# Fitting a minibinder to a PTS EIIA domain protein

A phenylalanine on the target's N-terminal helix sits among hydrophobic side chains from the helices of a 66-residue minibinder. The target is a PTS EIIA type-4 domain-containing protein from Thermoanaerobacteraceae.

Target sequence: MNFLSKVVYKFVWRLSMIRLIVTGHGKFASGLINVVDFIVGKQENLIGIEFNNQDLATYSEQIENIIKDANKNNDSVVILTDLIGGTPFRISSSISAKYNNVYVVTGANIPMLIEALFNRENYDISNFVNYIIKMGKNGIESLDSLLNQKGGTSDGI

Starting binder: RVDFSGFSDEEIDLLRELAEIGRRIIANPDDPSHEDDVREFLRLAREFHEEHPDNEVIAELMREIQ

Computed backbone of the complex, before any changes:
């Protein structure tokens, strides 16, 4: 790759963005997005696709149309799904196998989505996916576990 | 990565047009249209910089091309 091609390559990749799709059964996608809209306001490049028992070809097309548009701009797409093994997960996983710029994360929650929205410009795609999984898990805690963390013997010593 | 939040719709459209030409340059180095794509990329980049001299993305690109 010559010097000009290296400059052009760097320019093209710096203009890449990470697009977020939230998809799940019923009102999962609209529910998560409505919470985000309430807490932090309307966010760009965040699209909800509900699975409401429409035929699978129609559902797949809804997701693939977003990915084809992302490809025009060399963007990456991260698909956040509700249930591992559910139809949204299986269809999204099948689609991700056809594209190099599509990633699937299942078990999405509000902490995961909020961290995804505010950190997608700070990471490369591989580190981004690992980060949001961590943040989603960190957002799951019982009251008893939180109270025990404050009273932990290792910190009191 | 580039934050687009400070750019006009015109600036965003010009950056996207540049990126599309750039992708053809990268993908098709042996294609007969390659030299024309390179020439068009440089032309549009210079025109963009002249029209939007304060755009930091195009200014950095123009520095790197030199």
């Amino acid at each position: 790759m010559n010097f000009l091609s290296k400059v052009v390559y760097k320019f093209v990749w710096r203009l890449s963005m990470i697009r977020l799709i939230v998809t799940g059964h019923g009102k999962f996608a609209s529910g998560l997005i409505n919470v985000v809209d309430f807490i932090v306001g309307k966010q760009e490049n965040l699209i909800g696709i509900e699975f409401n028992n429409q035929d699978l070809a129609t559902y797949s097309e809804q997701i693939e149309n977003i990915i084809k548009d992302a490809n025009k701009n060399n963007d990456s797409v991260v698909i956040l799904t509700d249930l591992i093994g559910g139809t949204p997960f299986r269809i999204s996983s099948s689609i991700s196998a056809k594209y190099n710029n599509v990633y699937v994360v299942t078990g999405a929650n509000i902490p995961m989505l909020i961290e995804a929205l505010f950190n997608r410009e700070n990471y490369d795609i591989s580190n981004f996916v690992n980060y949001i999984i961590k943040m989603g898990k960190n957002g799951i805690e019982s009251l008893d576990s939180l109270l025990n963390q404050k009273g932990g013997t290792s910190d009191g010593i | 990565r580039v934050d687009f939040s400070g750019f006009s719709d015109e600036e965003i459209d010009l950056l996207r047009e540049l990126a599309e030409i750039g992708r053809r340059i990268i993908a098709n180095p042996d294609d007969p249209s390659h030299e024309d794509d390179v020439r068009e990329f440089l032309r549009l980049a210079r025109e963009f910089h002249e029209e939007h001299p304060d755009n930091e993305v195009i200014a950095e690109l123009m520095r790197e091309i030199q």

That phenylalanine is Phe11, and its helix also presents nonpolar Val7, Val8, Val12 and Leu15 and positively charged Lys10 and Arg14. Every complex here is a prediction, and effects on binding are computed from the modelled interfaces rather than measured. Each step alters the parent, meaning the best design so far.

## Step 1: Glu64Asp

Problem: In binder helix 3, Glu64 lies against target Val7 and forms a salt bridge with target Lys10. What does Glu64Asp do?

Solution: The replacement is computed to be neutral, and the parent stays. The shorter acid keeps both contacts, which probably explains the tolerance. Binder Glu60 also gains a salt bridge to target Lys10.

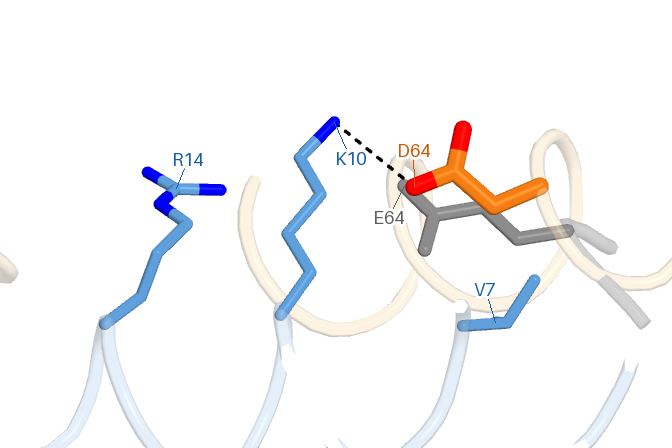
Glu64Asp, with the old side chain in gray, the new one in orange, and target Val7, Lys10 and Arg14 in blue. Each close-up shows one of several predicted models, with close polar atoms joined by dashes; some don't hold up in repeat predictions, and the text doesn't count them.

## Step 2: Glu20Gln

Problem: Glu20, in binder helix 1, has no lasting contact with the target. Does Glu20Gln matter?

Solution: Predicted binding is about the same, so the parent remains. Gln20 finds no steady partner either, suggesting that charge here matters little in this pose.

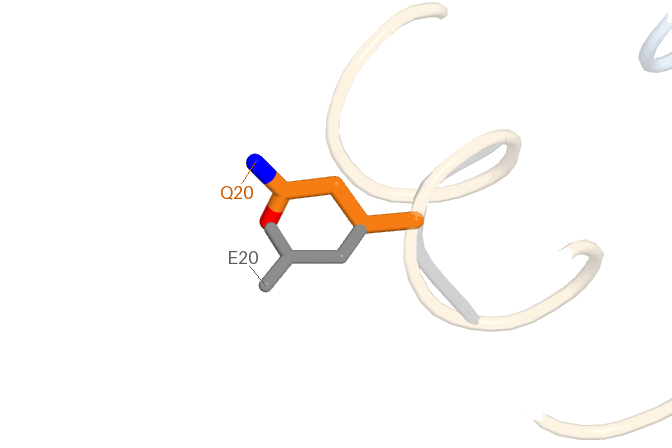
Glu20Gln, with the old binder laid onto the new pose and no target residue near enough to draw.

## Step 3: Val2Glu and Glu64Leu

Problem: Val2, in the binder's opening loop, touches target Arg14 and Leu15 and shares a backbone hydrogen bond with Arg14. Binder Glu64 meets target Val7 and Lys10. How do Val2Glu and Glu64Leu fare?

Solution: The pair is computed to be unfavorable and is dropped. The binder cannot be placed reliably. Putting charge into a nonpolar contact or removing a salt bridge could each be responsible.

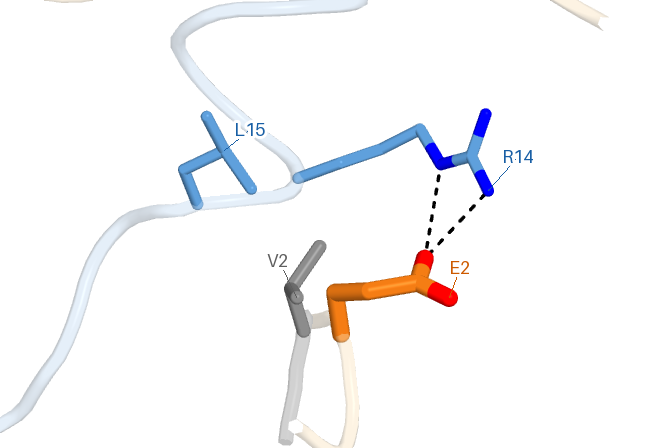
Val2Glu beside target Arg14 and Leu15.

## Step 4: Ile26Val and Glu64Asp

Problem: Ile26, in binder helix 1, rests on target Val8, Tyr9 and Val12, while binder Glu64 contacts target Val7 and Lys10. What follows from Ile26Val with Glu64Asp?

Solution: The computed effect is neutral, leaving the parent in place. Val26 loses target Val12 but keeps Val8 and Tyr9, and the salt bridges match step 1. The missing methyl group seems dispensable.

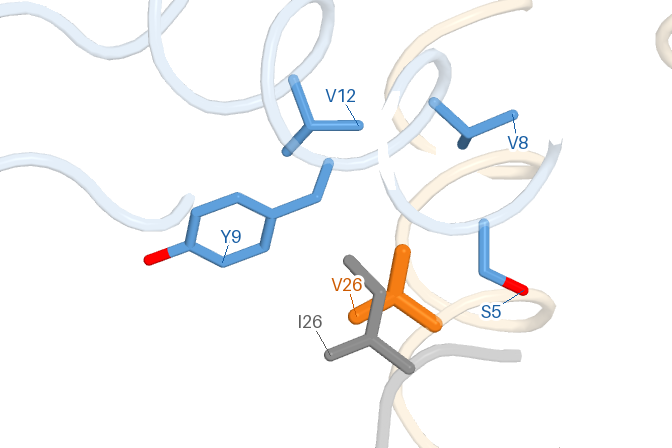
Ile26Val with target Ser5, Val8, Tyr9 and Val12.

## Step 5: Phe4Tyr and Gly22Ile

Problem: Binder Phe4, in the opening loop, leans on target Leu15, and Gly22 in binder helix 1 grazes target Val8 and Val12. What comes of Phe4Tyr with Gly22Ile?

Solution: This combination is computed to be strongly unfavorable and is discarded. No dependable binding arrangement emerges. Isoleucine may crowd a spot where glycine lets the helices approach, although the tyrosine hydroxyl could also contribute.

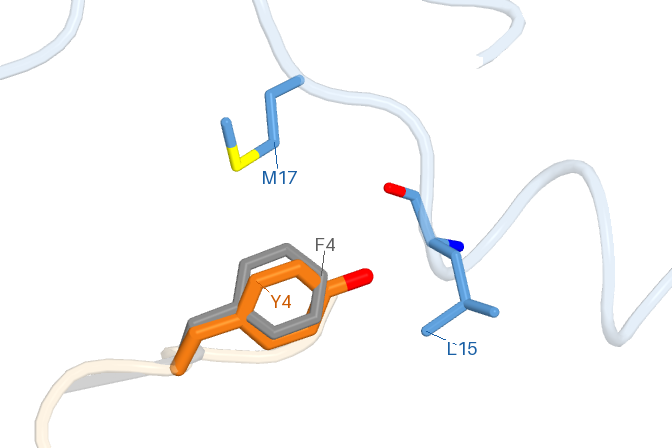
Phe4Tyr, laid onto the parent's pose, near target Leu15 and Met17.

## Step 6: Leu18Phe and Glu64Met

Problem: Leu18, in binder helix 1, sits against target Phe11, and binder Glu64 reaches target Val7 and Lys10. How does the design respond to Leu18Phe and Glu64Met?

Solution: The prediction is unfavorable, and the parent stands. With the variant's position uncertain, its contacts are unknown. Crowding at target Phe11 and loss of the acid facing Lys10 are both plausible causes.

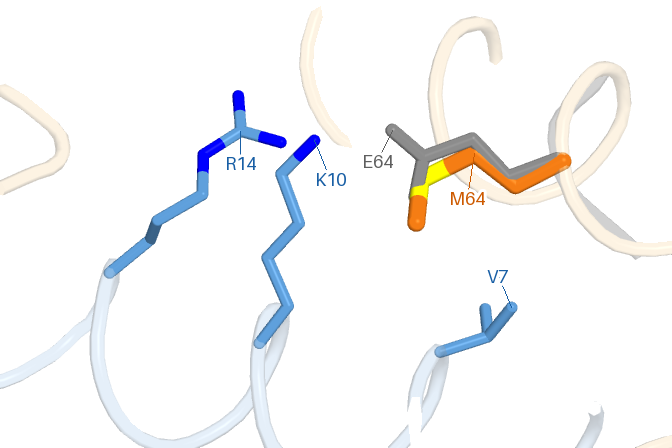
Glu64Met, overlaid on the parent's pose, with target Val7, Lys10 and Arg14.

## Step 7: Asp3Leu, Leu18Pro and Glu64Asp

Problem: Binder Asp3, in the opening loop, has no steady target partner. Binder Leu18 touches target Phe11, and Glu64 meets target Val7 and Lys10. What do Asp3Leu, Leu18Pro and Glu64Asp do together?

Solution: They are computed to be strongly unfavorable, and none is kept. The complex has no reliable geometry. Proline is the leading suspect because it interrupts helical hydrogen bonding. Glu64Asp alone is tolerated, but Asp3Leu cannot be cleared.

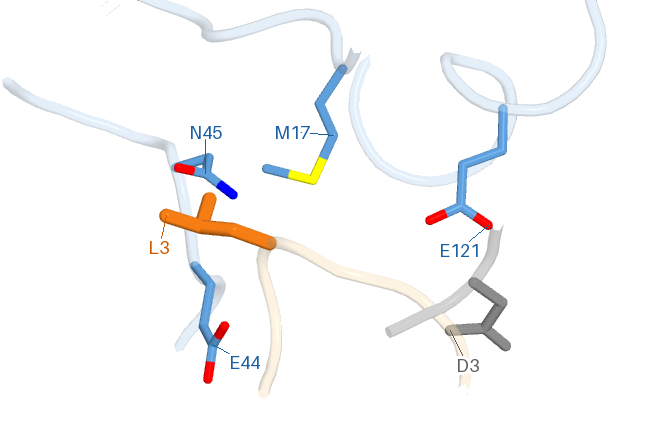
Asp3Leu, placed on the parent's pose, with target Met17, Glu44, Asn45 and Glu121.

## Step 8: Arg23Asn

Problem: Arg23, in binder helix 1, only brushes target Val12, Asn71 and Asn74. What is the effect of Arg23Asn?

Solution: This replacement is computed to be strongly favorable, and the variant becomes the parent. Asn23 fits against target Val12 and Lys72 and hydrogen-bonds to the backbone of Asn71 and Lys72. Binder Arg16 now bonds to the backbone of target Leu15 and touches Met17, though it also nears the target's like-charged Arg19. The short amide probably anchors helix 1 where the long, charged arginine fits poorly.

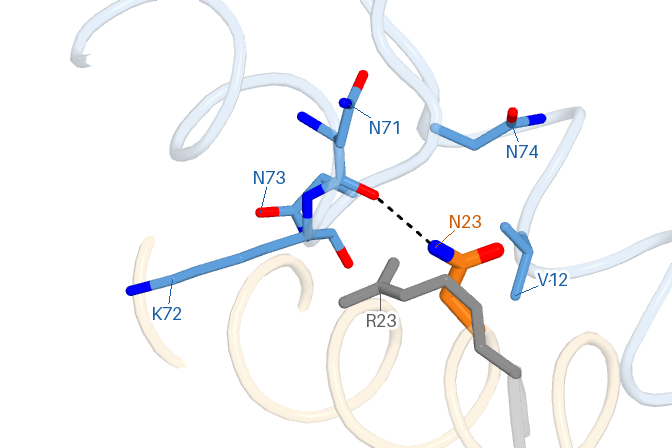
Arg23Asn among target Val12, Asn71, Lys72, Asn73 and Asn74.

## Step 9: Val2Asp and Leu61Val

Problem: Binder Val2 lies along target Arg14 and Leu15, and Leu61 in binder helix 3 contacts target Phe11. What happens with Val2Asp and Leu61Val?

Solution: A strongly unfavorable prediction leaves the parent unchanged. No trustworthy placement is found. As in step 3, an acid at position 2 accompanies a loss, but the shorter Val61 might also leave a gap beside target Phe11.

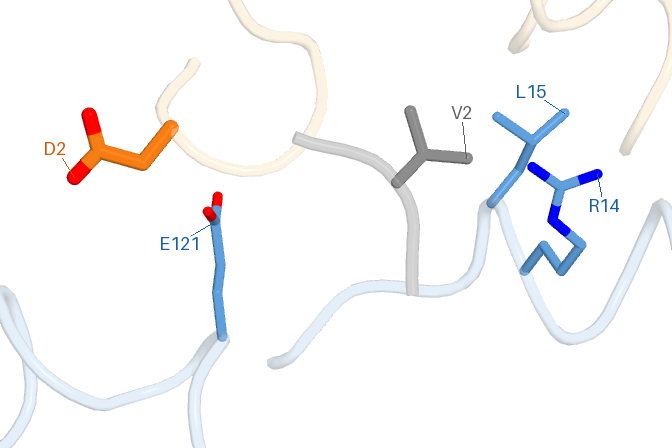
Val2Asp, set on the parent's pose, near target Arg14, Leu15 and Glu121.

## Step 10: Arg1His, Phe4Pro and Glu20Ser

Problem: In this parent, the binder's N-terminal Arg1 touches target Trp13, Phe4 covers target Leu15 and Met17, and Glu20 meets target Lys72. How do Arg1His, Phe4Pro and Glu20Ser fare?

Solution: The set is computed to be strongly unfavorable and is rejected. His1 bonds to the backbone of target Ser16 and touches Glu121, but Pro4 only skims target Glu121, and Ser20 scarcely reaches target Lys72. Binder Arg16 loses its bonds to target Leu15 and Asn73, and Asn23 leaves target Val12. Removing the phenyl ring may loosen the whole region, though no replacement is isolated.

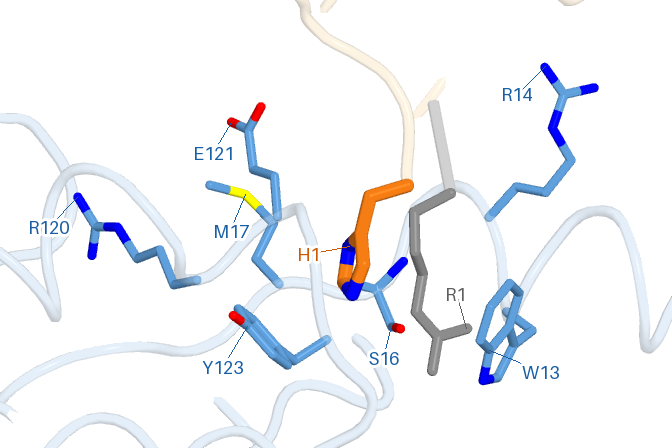
Arg1His with target residues including Trp13, Ser16 and Glu121.

## Step 11: Glu20Gln, Ile26Val and Pro29Glu

Problem: Binder Glu20 rests on target Lys72, and Ile26 on target Val8, Tyr9 and Val12. Pro29, in the loop after binder helix 1, lacks a steady contact. What results from Glu20Gln, Ile26Val and Pro29Glu?

Solution: Together they are computed to be favorable, and all enter the parent. Gln20 keeps target Lys72 and adds packing and a hydrogen bond with Asn73. Val26 retains target Val8 and Tyr9, while Glu29 bonds to target Ser5. The added hydrogen bonds may explain the gain, but the credit cannot be divided.

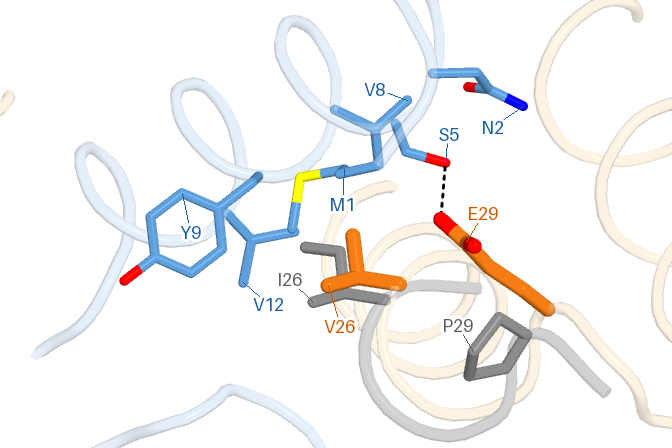
Ile26Val and Pro29Glu with target residues including Ser5, Val8, Tyr9 and Val12.

## Step 12: Leu18Ile and Glu64Asp

Problem: Binder Leu18 still contacts target Phe11, and Glu64 still meets target Val7 and Lys10. What does Leu18Ile with Glu64Asp bring?

Solution: The computed outcome is favorable, so both are carried forward. Each new residue keeps its predecessor's partners. Binder Ala19 gains target Val12, and target Leu15 exchanges contact with binder Val2 for Val57. Since Glu64Asp is neutral in the starting design, repacking around binder Ile18 is a reasonable guess, though that replacement is not tested alone.

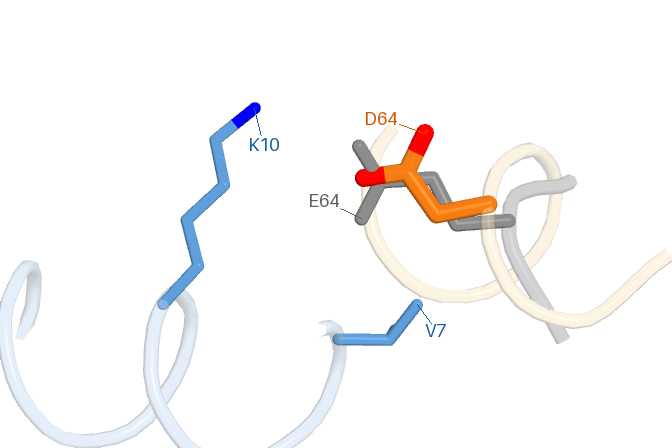
Glu64Asp beside target Val7 and Lys10.

## Step 13: Ala19Glu

Problem: Ala19, in binder helix 1, lies against target Val12 and Leu15. How does Ala19Glu compare with the parent?

Solution: It is computed to be strongly unfavorable, and alanine stays. Glu19 touches the same residues but approaches the target's negatively charged Asp75. Despite some new packing elsewhere, binder Leu15 loses target Leu15, and binder Arg16 loses its backbone bond to target Asn73. The likely costs are repulsion and burial of a charge against a hydrophobic surface.

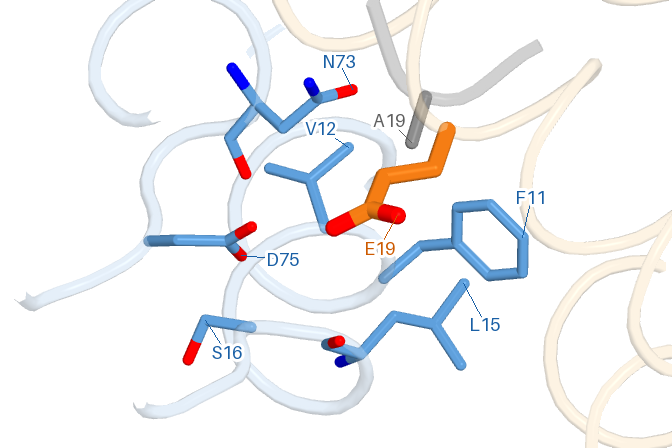
Ala19Glu with target residues including Val12, Leu15, Asn73 and Asp75.

## Step 14: His34Tyr

Problem: His34, in binder helix 2, makes no persistent target contact. What does His34Tyr change?

Solution: The prediction is neutral, and the parent is retained. Tyr34 grazes target Asn2, Leu4 and Ser5, apparently too lightly to matter.

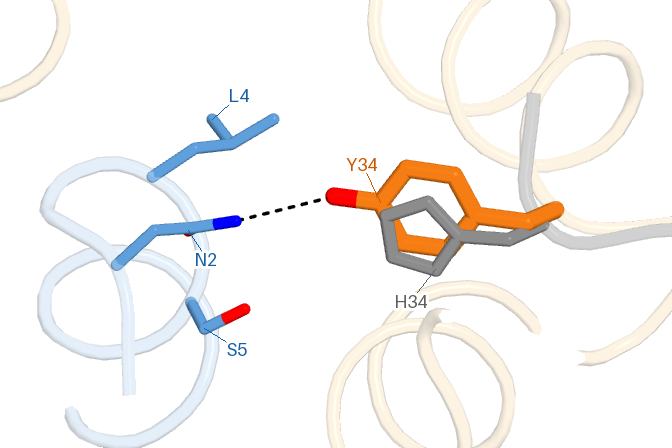
His34Tyr near target Asn2, Leu4 and Ser5.

## Step 15: Arg1His

Problem: Binder Arg1 now lies on target Trp13 and hydrogen-bonds to Ser16. What does Arg1His do alone?

Solution: Computed binding hardly moves, so arginine remains. His1 still touches target Trp13 and bonds to the backbone of Trp13 and Ser16, seemingly an even trade. This points toward Phe4Pro or Glu20Ser for the loss in step 10, although the parents differ.

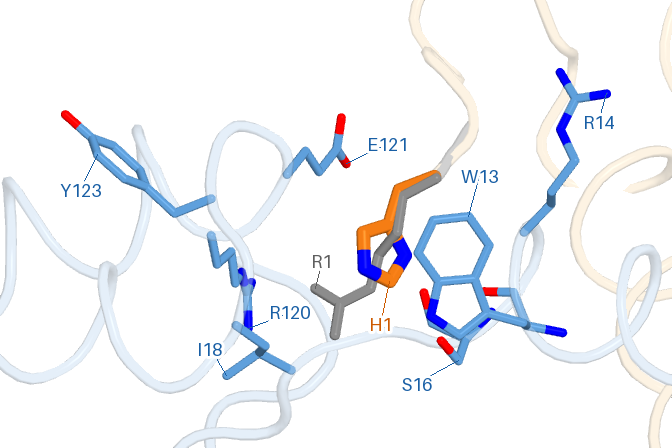
Arg1His with target residues including Trp13, Arg14 and Ser16.

## Step 16: Arg16Ser and Leu61Tyr

Problem: Arg16, in binder helix 1, hydrogen-bonds with target Leu15 and Asn73, touches Met17, and forms a salt bridge with Asp75 while lying near Arg19. Binder Leu61 contacts target Phe11. What follows from Arg16Ser with Leu61Tyr?

Solution: Computed to be strongly unfavorable, the pair is set aside. The binder's placement becomes uncertain. Serine probably cannot sustain arginine's network, and tyrosine may be too bulky beside target Phe11. Either or both could matter.

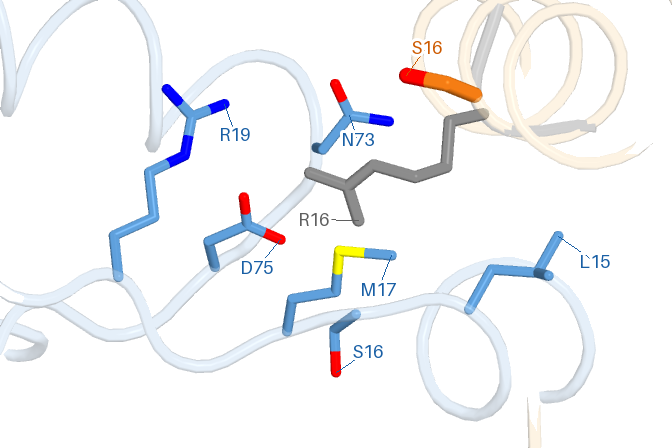
Arg16Ser, laid onto the parent's pose, with target residues including Leu15, Met17, Arg19, Asn73 and Asp75.

## Step 17: His52Tyr

Problem: His52, in the loop before binder helix 3, has no regular target partner. Does His52Tyr make a difference?

Solution: It is computed to be neutral and is not adopted. Tyr52 likewise makes no steady contact, presumably because it lies outside the interface.

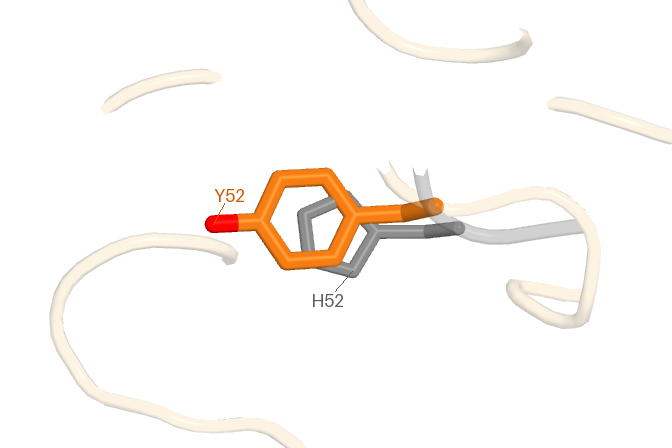
His52Tyr, with no target residue close enough to show.

## What the predictions favor

The best design is the parent from step 12, carrying Leu18Ile, Glu20Gln, Arg23Asn, Ile26Val, Pro29Glu and Glu64Asp. Its interface is confidently modelled, and its binding is computed to be far more favorable than that of the starting design.

Final binder: RVDFSGFSDEEIDLLREIAQIGNRIVANEDDPSHEDDVREFLRLAREFHEEHPDNEVIAELMRDIQ

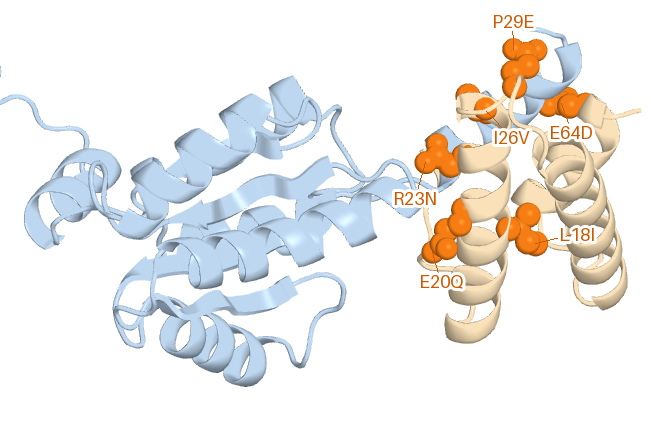
The whole final complex, with the target in pale blue, the binder in pale orange, and side chains that differ from the start as orange spheres.

The predictions favor a close hydrophobic fit around the target's N-terminal helix. Binder Leu15, Ile18, Phe41, Val57 and Leu61 surround target Phe11. The binder's small Ala19 meets target Val12 and Leu15, and Val26 covers target Val8 and Tyr9. In the opening loop, nonpolar Val2 and Phe4 extend the interface to target Arg14, Leu15 and Met17.

Polar contacts border this core. The clearest single gain comes from a short amide at binder position 23, bonding to the backbone of target Asn71 and Lys72. Binder Gln20 and Arg16 engage target Asn73, with Arg16 also pairing with Asp75. Acids at binder positions 60 and 64 complement the target's Lys10 and Arg14, and either acid serves at 64. Binder positions 1, 34 and 52 tolerate the replacements tried.

The predictions most directly disfavor glutamate at binder position 19. Evidence from combined replacements also argues, less firmly, against acids at 2, proline at 4 or 18, extra bulk at 18, 22 or 61, shortening Arg16 or Leu61, and removing the acid at 64.